# Reading a Nanobody Interface, Mutation by Mutation

The target is an allergen V5/Tpx-1 related protein from Rhodobacterales, and the binder is a nanobody. Residue numbers run sequentially along each chain.

Target sequence: MENIVQIRARAEATVNNTRTARGLAPVTLDSALVAAADSHSRSMAQQRRAWHFGADGSSPMDRARRAGFVGEILGELVSETYESEVQAIATWMGSPAQRAVLLDPMARRIGMGVFQEPNNKLWWTLTVAN

Starting nanobody, the first template: EVQLVESGGGLVQPGGSLRLSCAASGRILSNSDMAWFRQAPGQEREFVAGIYWDDGRLLYADSVRGRFTNSRDNSKNTLYLQMNSLRAEDTAVYYCAAVTFAYSGRLSQRGGAFYWGQGTLVTVSS

A model of the two together, with the target as the first chain:
């Protein structure tokens, strides 16, 4: 796995390229959301399922608040893949429901988390918030 | 507003079976993961079984794998849990839950909110 700082910067830029092309305000990375998203990516790998329930029964909102985030959680996107953050975002853009999270006009802050298994499988979590 | 109503709980002997239903009302939960959780007296709520929103794939806690079957009827907006080979440790209040992750609008529960049912009691006792 590449340098995580670069991965998160590319994720932020990729989301913002799509948002600004549509006249939407850009989003910025939030460290609490990053921590919550990283933790959930690890949890999904442990569960062997890419979804929004934590292994401990936590919701996306519970995880963000536990990490110290103050604000409104607007959505969460997840992926189990061997592909990059840019490709995960492109896949999410292909689904109307998932695209609506990326293009939420209220969105201001994001967290992009990842967990890599020894076999190079990647578990992506993007948390979108106001 | 999504409302979740569980039914089908009751008293059953060890080795017996029960089928739980969770009827969802309000908006359609096609973009929501759905799951069963349970809570025994004095214990934390724990995950039991789930169903992935996009393709209906199933997930089970290790303690119930092979004994419980989760399923969804999208036409009735209903989640089911078939519980076979019940054991005393399965005694709990069973809750249906849904997690939305995409929601347009100004409601305080959009994006990542849990919707919980009221619970249905399952007692496994000889």
């Amino acid at each position: 796995m590449e340098n995580i700082v670069q991965i998160r910067a590319r994720a932020e830029a990729t989301v913002n390229n799509t948002r600004t092309a549509r006249g939407l305000a850009p989003v910025t990375l939030d460290s609490a959301l990053v921590a919550a998203a990283d933790s959930h990516s690890r949890s999904m790998a442990q569960q062997r399922r890419a979804w929004h329930f934590g292994a401990d029964g936590s919701s996306p909102m519970d995880r963000a608040r536990r990490a110290g985030f103050v604000g409104e959680i607007l959505g969460e996107l997840v992926s189990e893949t061997y592909e990059s953050e840019v490709q995960a975002i492109a896949t999410w853009m292909g689904s109307p429901a998932q695209r609506a999270v990326l293009l939420d006009p209220m969105a201001r802050r994001i967290g992009m988390g990842v967990f890599q298994e020894p076999n190079n499988k990647l578990w992506w979590t993007l948390t979108v918030a106001n | 507003e999504v409302q979740l109503v569980e039914s089908g709980g009751g008293l059953v002997q060890p080795g017996g079976s029960l089928r739980l239903s969770c009827a969802a009302s309000g908006r359609i939960l096609s973009n929501s993961d759905m799951a069963w959780f349970r809570q025994a007296p004095g214990q934390e709520r724990e995950f039991v079984a789930g169903i992935y929103w996009d393709d209906g794939r199933l997930l089970y806690a290790d303690s119930v794998r092979g004994r419980f079957t989760n399923s969804r009827d999208n036409s009735k907006n209903t989640l089911y849990l078939q519980m076979n080979s019940l054991r005393a440790e399965d005694t709990a209040v069973y809750y249906c839950a849904a997690v939305t992750f995409a929601y347009s609008g100004r409601l305080s529960q959009r994006g990542g909110a849990f919707y919980w049912g009221q619970g249905t009691l399952v007692t496994v006792s000889s």

Every structure and every effect on binding described here is computed, a model's reasonable estimate and not a laboratory measurement.

## 1. Asp33Leu

Asp33 sits in CDR1 and packs against Trp51 and Phe53 of the target. What happens when this small acid becomes a greasy leucine?

Result: The mutation is predicted to be deleterious, and the template stays as it is. The model no longer settles on a dependable interface. Leucine is bulkier than aspartate, so it may simply fit poorly beside the two target aromatics.

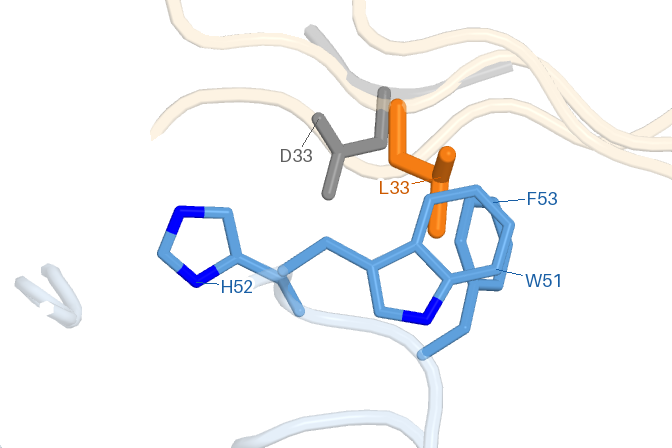
Asp33Leu laid onto the template's pose near target Trp51, His52 and Phe53, with the old side chain gray, the new one orange and the target blue. In every panel, a dashed line is a polar contact in that particular model; the discussion ignores those that don't recur across predictions.

## 2. Phe101Trp

Phe101, in CDR3, packs on the target's His52 and Glu76. Can a larger aromatic do its job?

Result: This mutant is predicted to be neutral, so the template is kept. Trp101 turns to a different patch, packing on Pro60, Ile73, Leu74, Gly75 and Glu76. One set of aromatic contacts seems to have been traded for another.

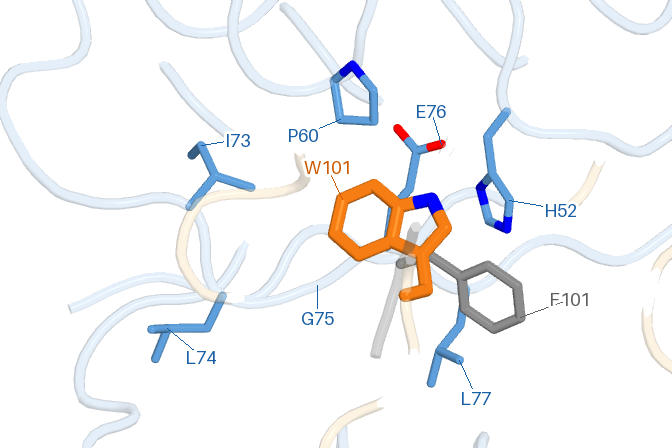
Phe101Trp, with target residues including His52, Pro60, Leu74 and Glu76.

## 3. Asp33Tyr, Leu58Glu and Ala98Met

Asp33 again packs on Trp51 and Phe53. Leu58 in CDR2 has no steady target contact, and Ala98 in CDR3 only grazes Phe53. How does the template take all three mutations together?

Result: The triple mutant is predicted to be deleterious and is set aside. No reliable interface emerges, so the loss cannot be assigned to one mutation. Tyrosine, like leucine, is larger than aspartate, and crowding at position 33 is a plausible contributor.

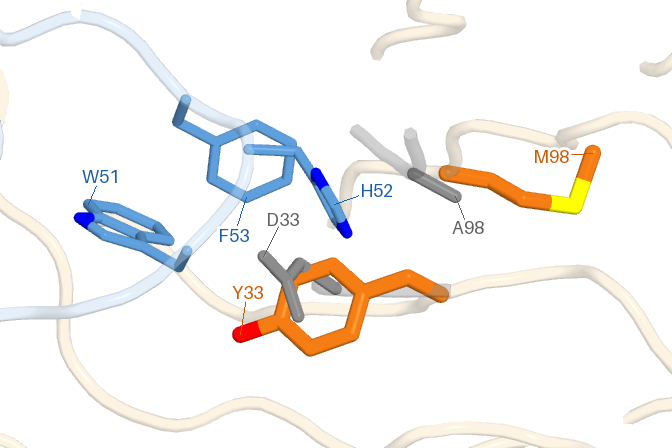
Asp33Tyr and Ala98Met near target Trp51, His52 and Phe53.

## 4. Phe101Leu, Ala102Met and Gly112Ala

All three positions lie in CDR3. Phe101 packs on His52 and Glu76, Ala102 has no steady partner, and Gly112 brushes Ser59 and Pro60. Does swapping the aromatic for an aliphatic matter here?

Result: Together the mutations are predicted to be neutral, and the template does not change. Leu101 lightly touches His52 and Ala97 of the target, Met102 grazes that same Ala97, and Ala112 grazes Gly75. Phe114 of the binder gains packing on Pro60, which may offset what Phe101 gives up.

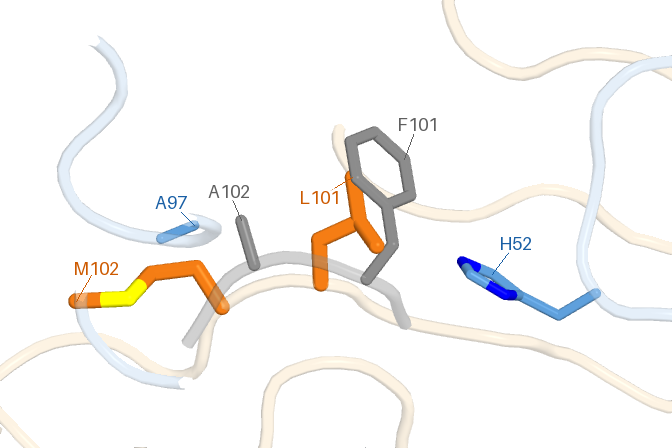
Phe101Leu and Ala102Met, with the old binder laid onto the new pose, near target His52 and Ala97.

## 5. Gly111Leu

Gly111, also in CDR3, skims the target's Met61, Ile73, Leu74 and Gly75. Does a hydrophobic side chain find a hold there?

Result: The model expects a neutral effect, and the template remains. Leu111 makes no steady target contact. Since the glycine's contacts are slight to begin with, there is probably little to lose.

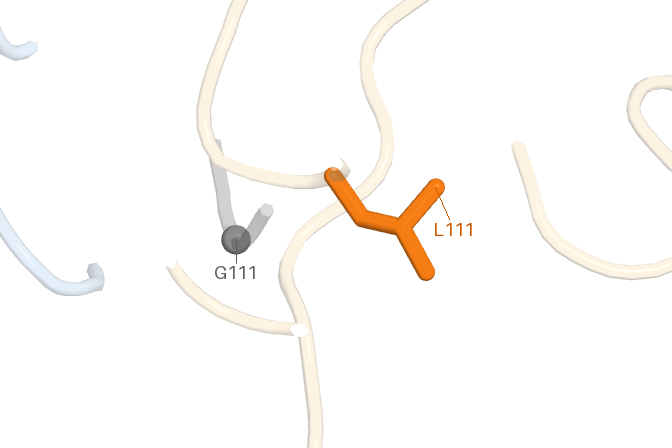
Gly111Leu, with the old binder laid onto the new pose and no target residue close enough to be drawn.

## 6. Asp33Tyr, Ile51Met and Arg57Lys

Asp33 packs on Trp51 and Phe53, while Ile51 in CDR2 barely reaches Trp51. Arg57, also in CDR2, sits near the target's Arg49, a pairing of like charges. What do these mutations do as a set?

Result: Deleterious, according to the prediction, so none is carried forward. The interface is again unresolved and the causes cannot be separated. Bulk at position 33 is a suspect once more, while lysine keeps the positive charge facing Arg49.

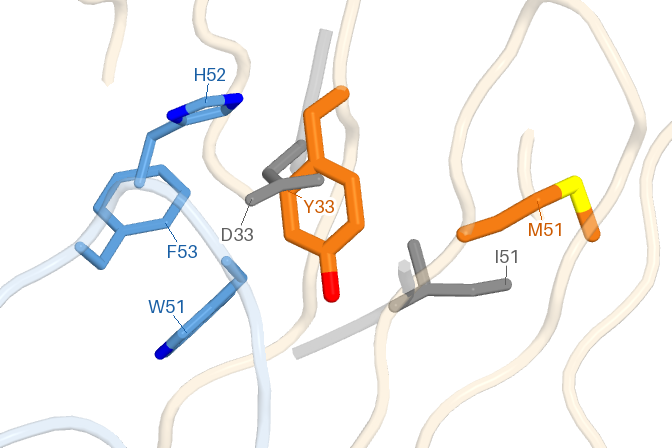
Asp33Tyr and Ile51Met near target Trp51, His52 and Phe53.

## 7. Asp33Ala, Tyr52Ile and Leu107Gln

Asp33 keeps its place against Trp51 and Phe53. Tyr52 in CDR2 packs on Arg49 and Trp51, and its side chain hydrogen-bonds to the backbone of Ala50. Leu107 in CDR3 has no steady contact. Can the template absorb these changes?

Result: The mutant is predicted to be neutral, and the template stands. Ala33 still packs on Trp51, but Ile52 loses all of Tyr52's contacts and Gln107 makes none. Phe114 gains Pro60 while giving up Gly57. Alanine is smaller than aspartate, which fits the idea that size matters at position 33.

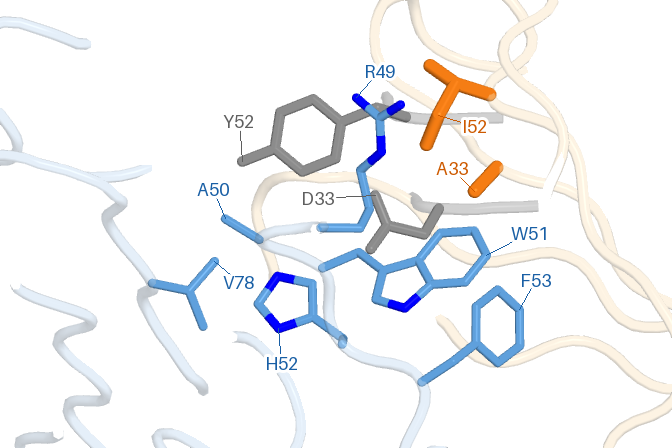
Asp33Ala and Tyr52Ile, with target residues including Arg49, Ala50, Trp51 and Phe53.

## 8. Tyr52Arg, Phe101His and Ala102His

Tyr52 holds Arg49, Trp51 and the backbone of Ala50. Phe101 packs on His52 and Glu76, and Ala102 is idle. What follows when three more polar side chains arrive at once?

Result: This mutant is predicted to be strongly beneficial, and all three mutations enter the template. The pose shifts. His101 packs on His52 and Ala97 of the target, its side chain hydrogen-bonds to Ala97's backbone, and its own backbone pairs with that of Glu76. His102 packs on Ala100 and Val101 and hydrogen-bonds to Asp104. Tyr103 now packs on Ile73 and pairs backbone to backbone with Leu74, whereas Arg52 only grazes Ala50 and Trp51. The histidines' added polar contacts may help, but the three mutations are not tested apart.

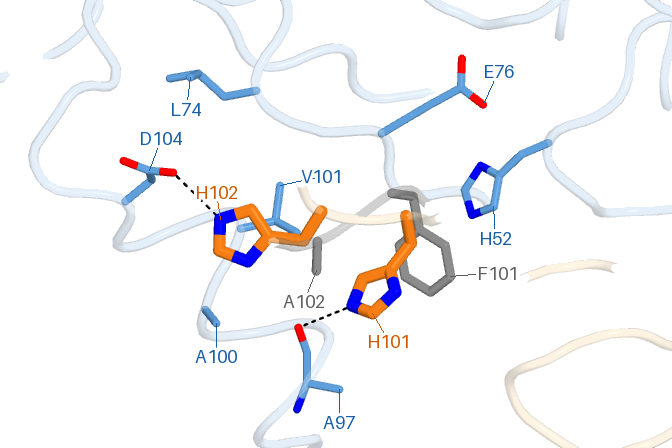
Phe101His and Ala102His, with target residues including His52, Glu76, Ala97 and Asp104.

## 9. Asp33Glu

In the new template, Asp33 packs on Trp51 and Phe53, and its side chain hydrogen-bonds to the backbone of His52. Is the same charge on a longer side chain equivalent?

Result: The mutation is predicted to be deleterious, leaving the template unchanged. Glu33 keeps Trp51 and the hydrogen bond but loses Phe53, and the binder's Trp53 loses its packing on Gln98. With the charge preserved, the extra length is the likelier problem.

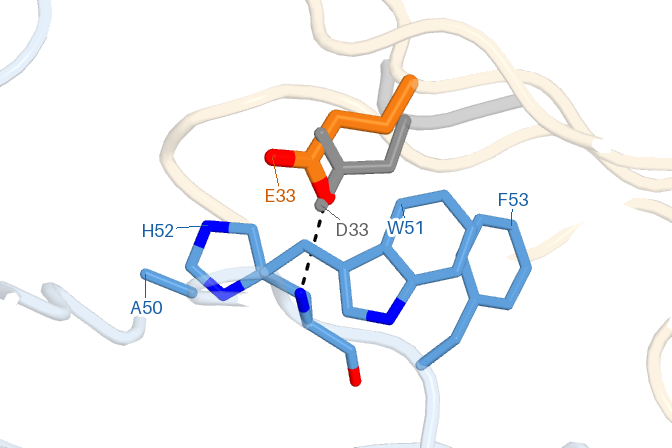
Asp33Glu near target Ala50, Trp51, His52 and Phe53.

## 10. Ile51Tyr, Val99Leu and Phe114Ile

Ile51 grazes Trp51. Val99 in CDR3 packs on His52, Phe53 and Pro60, and Phe114, near the end of that loop, packs on Phe53 and Ser59. Do these hydrophobic exchanges alter the outcome?

Result: The combination is predicted to be neutral, so the template holds. All three replacements keep the contacts of the residues they replace. Some hydrogen bonds shift: Gly112's backbone gains one to Ser59, while Asp33 and His101 each lose one. Similar hydrophobic character probably explains the even result.

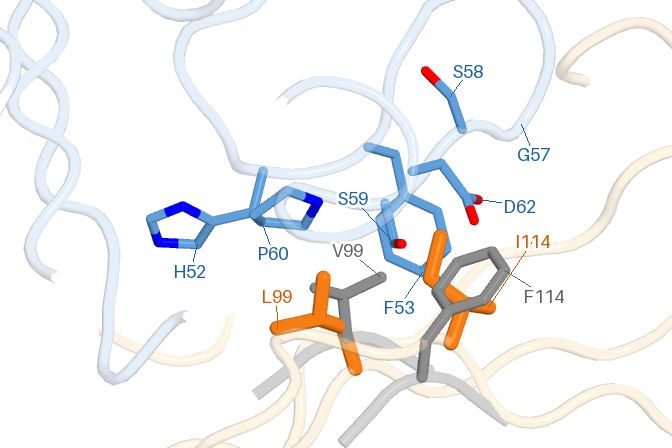
Phe114Ile and Val99Leu, with target residues including His52, Phe53, Ser59 and Pro60.

## 11. Asp33Ser, Ala98Leu and Tyr103Trp

Asp33 packs on Trp51 and Phe53 and hydrogen-bonds to His52's backbone. Ala98 brushes Phe53. Tyr103 packs on Ile73, Leu74 and Gly75 and pairs with Leu74 through its backbone. How much of this survives?

Result: The prediction is strongly deleterious, and the template is retained. Ser33 keeps its packing but not its hydrogen bond, Leu98 has no steady contact, and Trp103 merely grazes Val101 as the pose shifts. Losing Tyr103's contacts may weigh heavily, though the mutations are not separated.

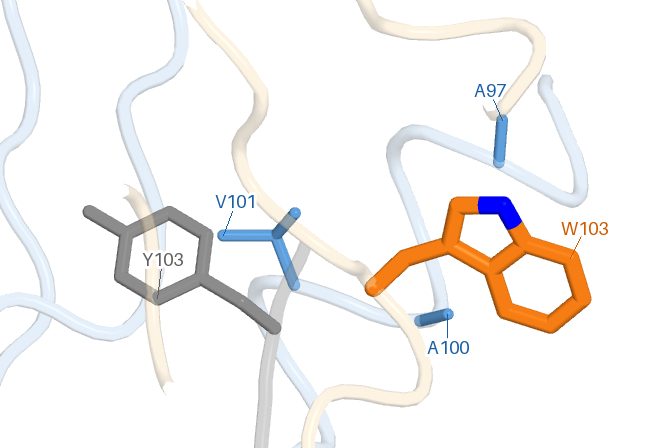
Tyr103Trp, with the old binder laid onto the new pose, near target Ala97, Ala100 and Val101.

## 12. Val99Gly

Val99 packs on His52, Phe53 and Pro60. What is left if its side chain is removed?

Result: This single mutation is predicted to be strongly deleterious; the template keeps its valine. Gly99 only brushes Phe53, and the binder adopts a different pose. Glycine has no side chain to supply the missing hydrophobic packing.

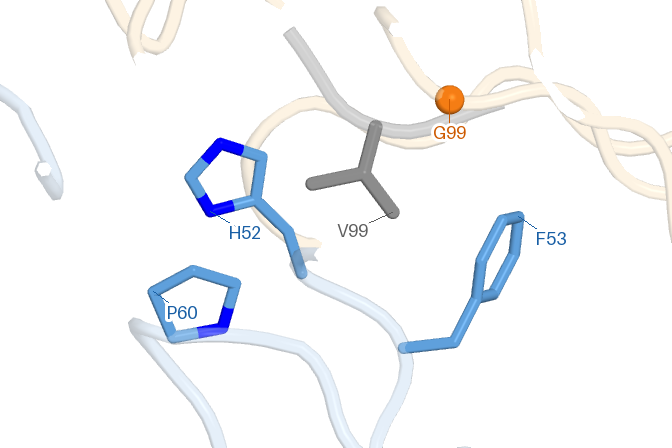
Val99Gly near target His52, Phe53 and Pro60.

## 13. Asp33Ser, Val99Gly and His102Tyr

Asp33 and Val99 hold the contacts already described, and His102 packs on Ala100 and Val101 while hydrogen-bonding to Asp104. What becomes of the interface when all three change?

Result: The mutant is predicted to be strongly deleterious and is not adopted. The model finds no trustworthy interface. The loss of valine's packing probably contributes, since Val99Gly is harmful by itself; the effect of His102Tyr stays unknown.

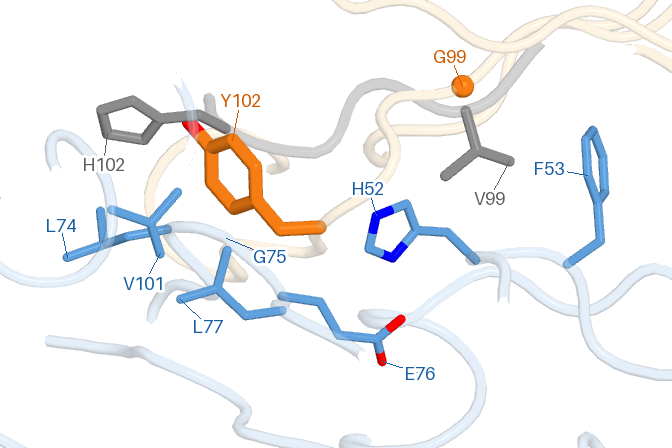
His102Tyr and Val99Gly laid onto the template's pose, with target residues including His52, Phe53, Glu76 and Val101.

## 14. Gly112Asn

Gly112 in CDR3 barely meets Met61. Does a polar side chain make better use of the position?

Result: The mutation is predicted to be deleterious, and glycine stays in the template. Yet Asn112 packs on His52, and its side chain hydrogen-bonds to the backbone of Glu76. The contacts do not explain the loss.

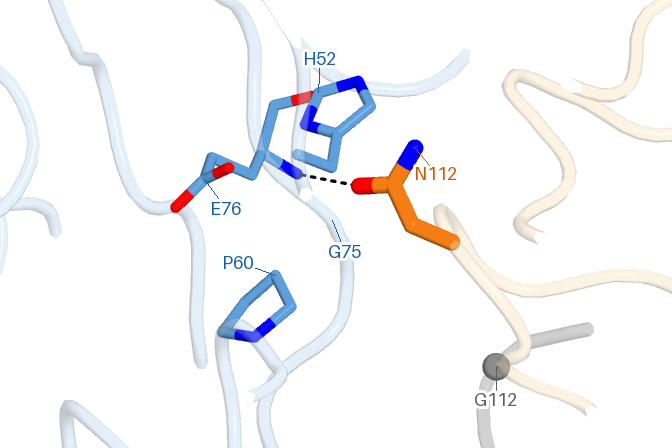
Gly112Asn, with the old binder laid onto the new pose, near target His52, Pro60, Gly75 and Glu76.

## 15. Val99Tyr, His101Asn and Tyr103Met

Val99 packs on His52, Phe53 and Pro60. His101 packs on His52 and Ala97 and bonds to the backbones of Ala97 and Glu76. Tyr103 covers Ile73, Leu74 and Gly75 and pairs with Leu74. Can other side chains fill these roles?

Result: Strongly deleterious is the prediction, and the template is unaltered. Tyr99 retains all of valine's contacts, but Asn101 keeps only a hydrogen bond to Glu76's backbone, and Met103 has no steady contact. The losses at 101 and 103 look more telling than the change at 99, although the three come together.

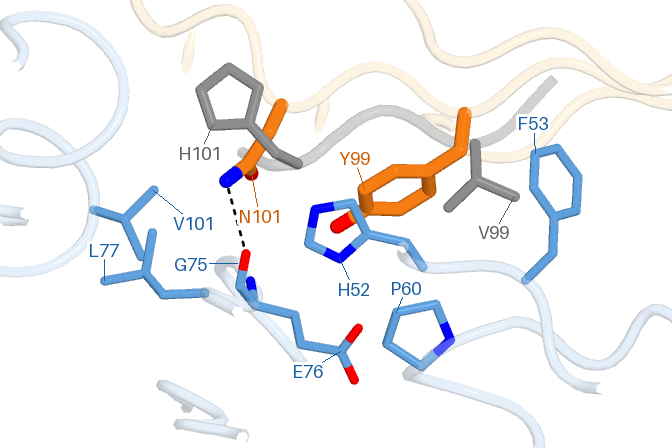
His101Asn and Val99Tyr, with target residues including His52, Phe53, Pro60 and Glu76.

## 16. Ile51Arg, Ala97Tyr and Tyr103Val

Ile51 grazes Trp51, the binder's own Ala97 packs on Phe53, and Tyr103 holds its place along Ile73, Leu74 and Gly75. What is the effect of changing size and polarity at all three?

Result: The mutant is predicted to be strongly deleterious, so the template persists. No dependable interface remains, and no single cause can be named. Valine's lack of an aromatic ring at 103 is one possible factor.

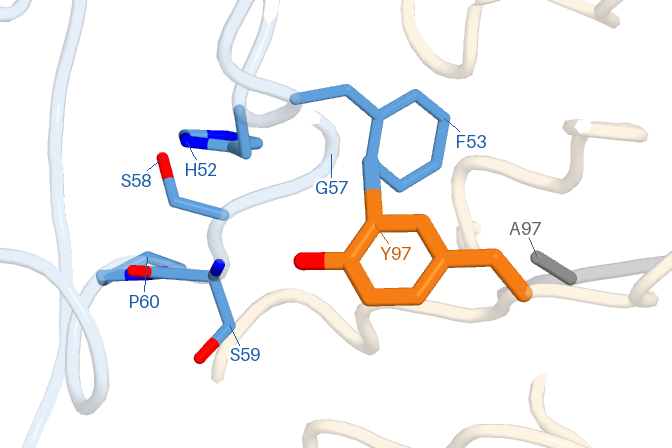
Ala97Tyr, with target residues including His52, Phe53, Ser59 and Pro60.

## 17. Phe114Ser

Phe114 packs on Phe53 and Ser59. Is a small polar residue an adequate substitute for this large aromatic?

Result: The mutation is predicted to be strongly beneficial and joins the template. Ser114 itself only grazes Ser59 and Asp62. Elsewhere, Val99 gains Ser59, Tyr103 exchanges Ile73 for Met106, and Arg110 forms a salt bridge with Glu72, while His101 loses its hydrogen bond to Ala97's backbone. A small polar side chain may suit these polar neighbors better.

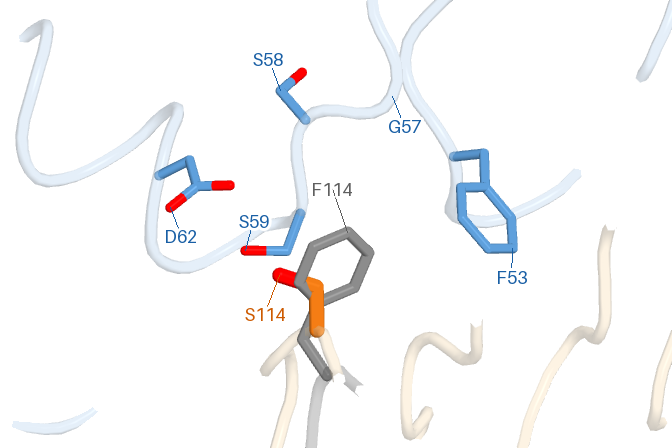
Phe114Ser, with target residues including Phe53, Ser59 and Asp62.

## The final design

The last template is the overall best, predicted to be far better than the start. It carries Tyr52Arg, Phe101His, Ala102His and Phe114Ser.

Final nanobody: EVQLVESGGGLVQPGGSLRLSCAASGRILSNSDMAWFRQAPGQEREFVAGIRWDDGRLLYADSVRGRFTNSRDNSKNTLYLQMNSLRAEDTAVYYCAAVTHHYSGRLSQRGGASYWGQGTLVTVSS

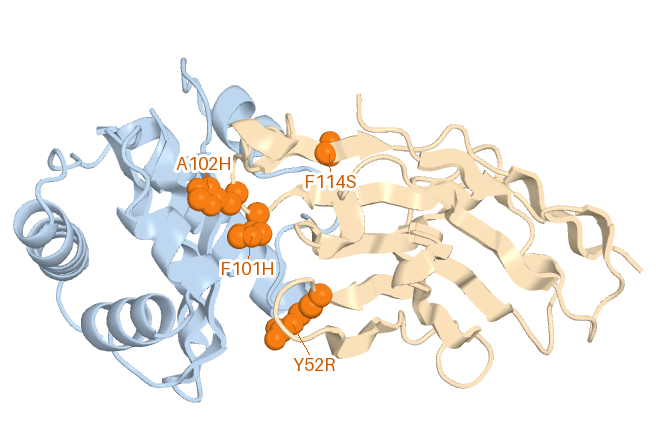
The whole final complex, with the target pale blue, the binder pale orange and the side chains that differ from the start as orange spheres.

## What this target wants from a binder

The predictions favor a compact residue at position 33, beside Trp51 and Phe53. Aspartate serves well; glutamate and leucine are each harmful alone, whereas alanine is tolerated in a combination. Position 99 needs a hydrophobic side chain against His52, Phe53 and Pro60: valine works, leucine is tolerated in company, and glycine is to be avoided.

Around Glu76, Ala97 and Asp104 of the target, histidines at 101 and 102 appear in the best design, though their separate value is untested. Tyr103 is best left alone, since tryptophan, methionine and valine there all occur in strongly deleterious mutants, always alongside other changes. Arg110 offers a positive charge to the target's acids.

At 114, small and polar is favored over large and aromatic. At 112, asparagine is best avoided, even though it adds contacts: a new contact does not guarantee a better predicted binder.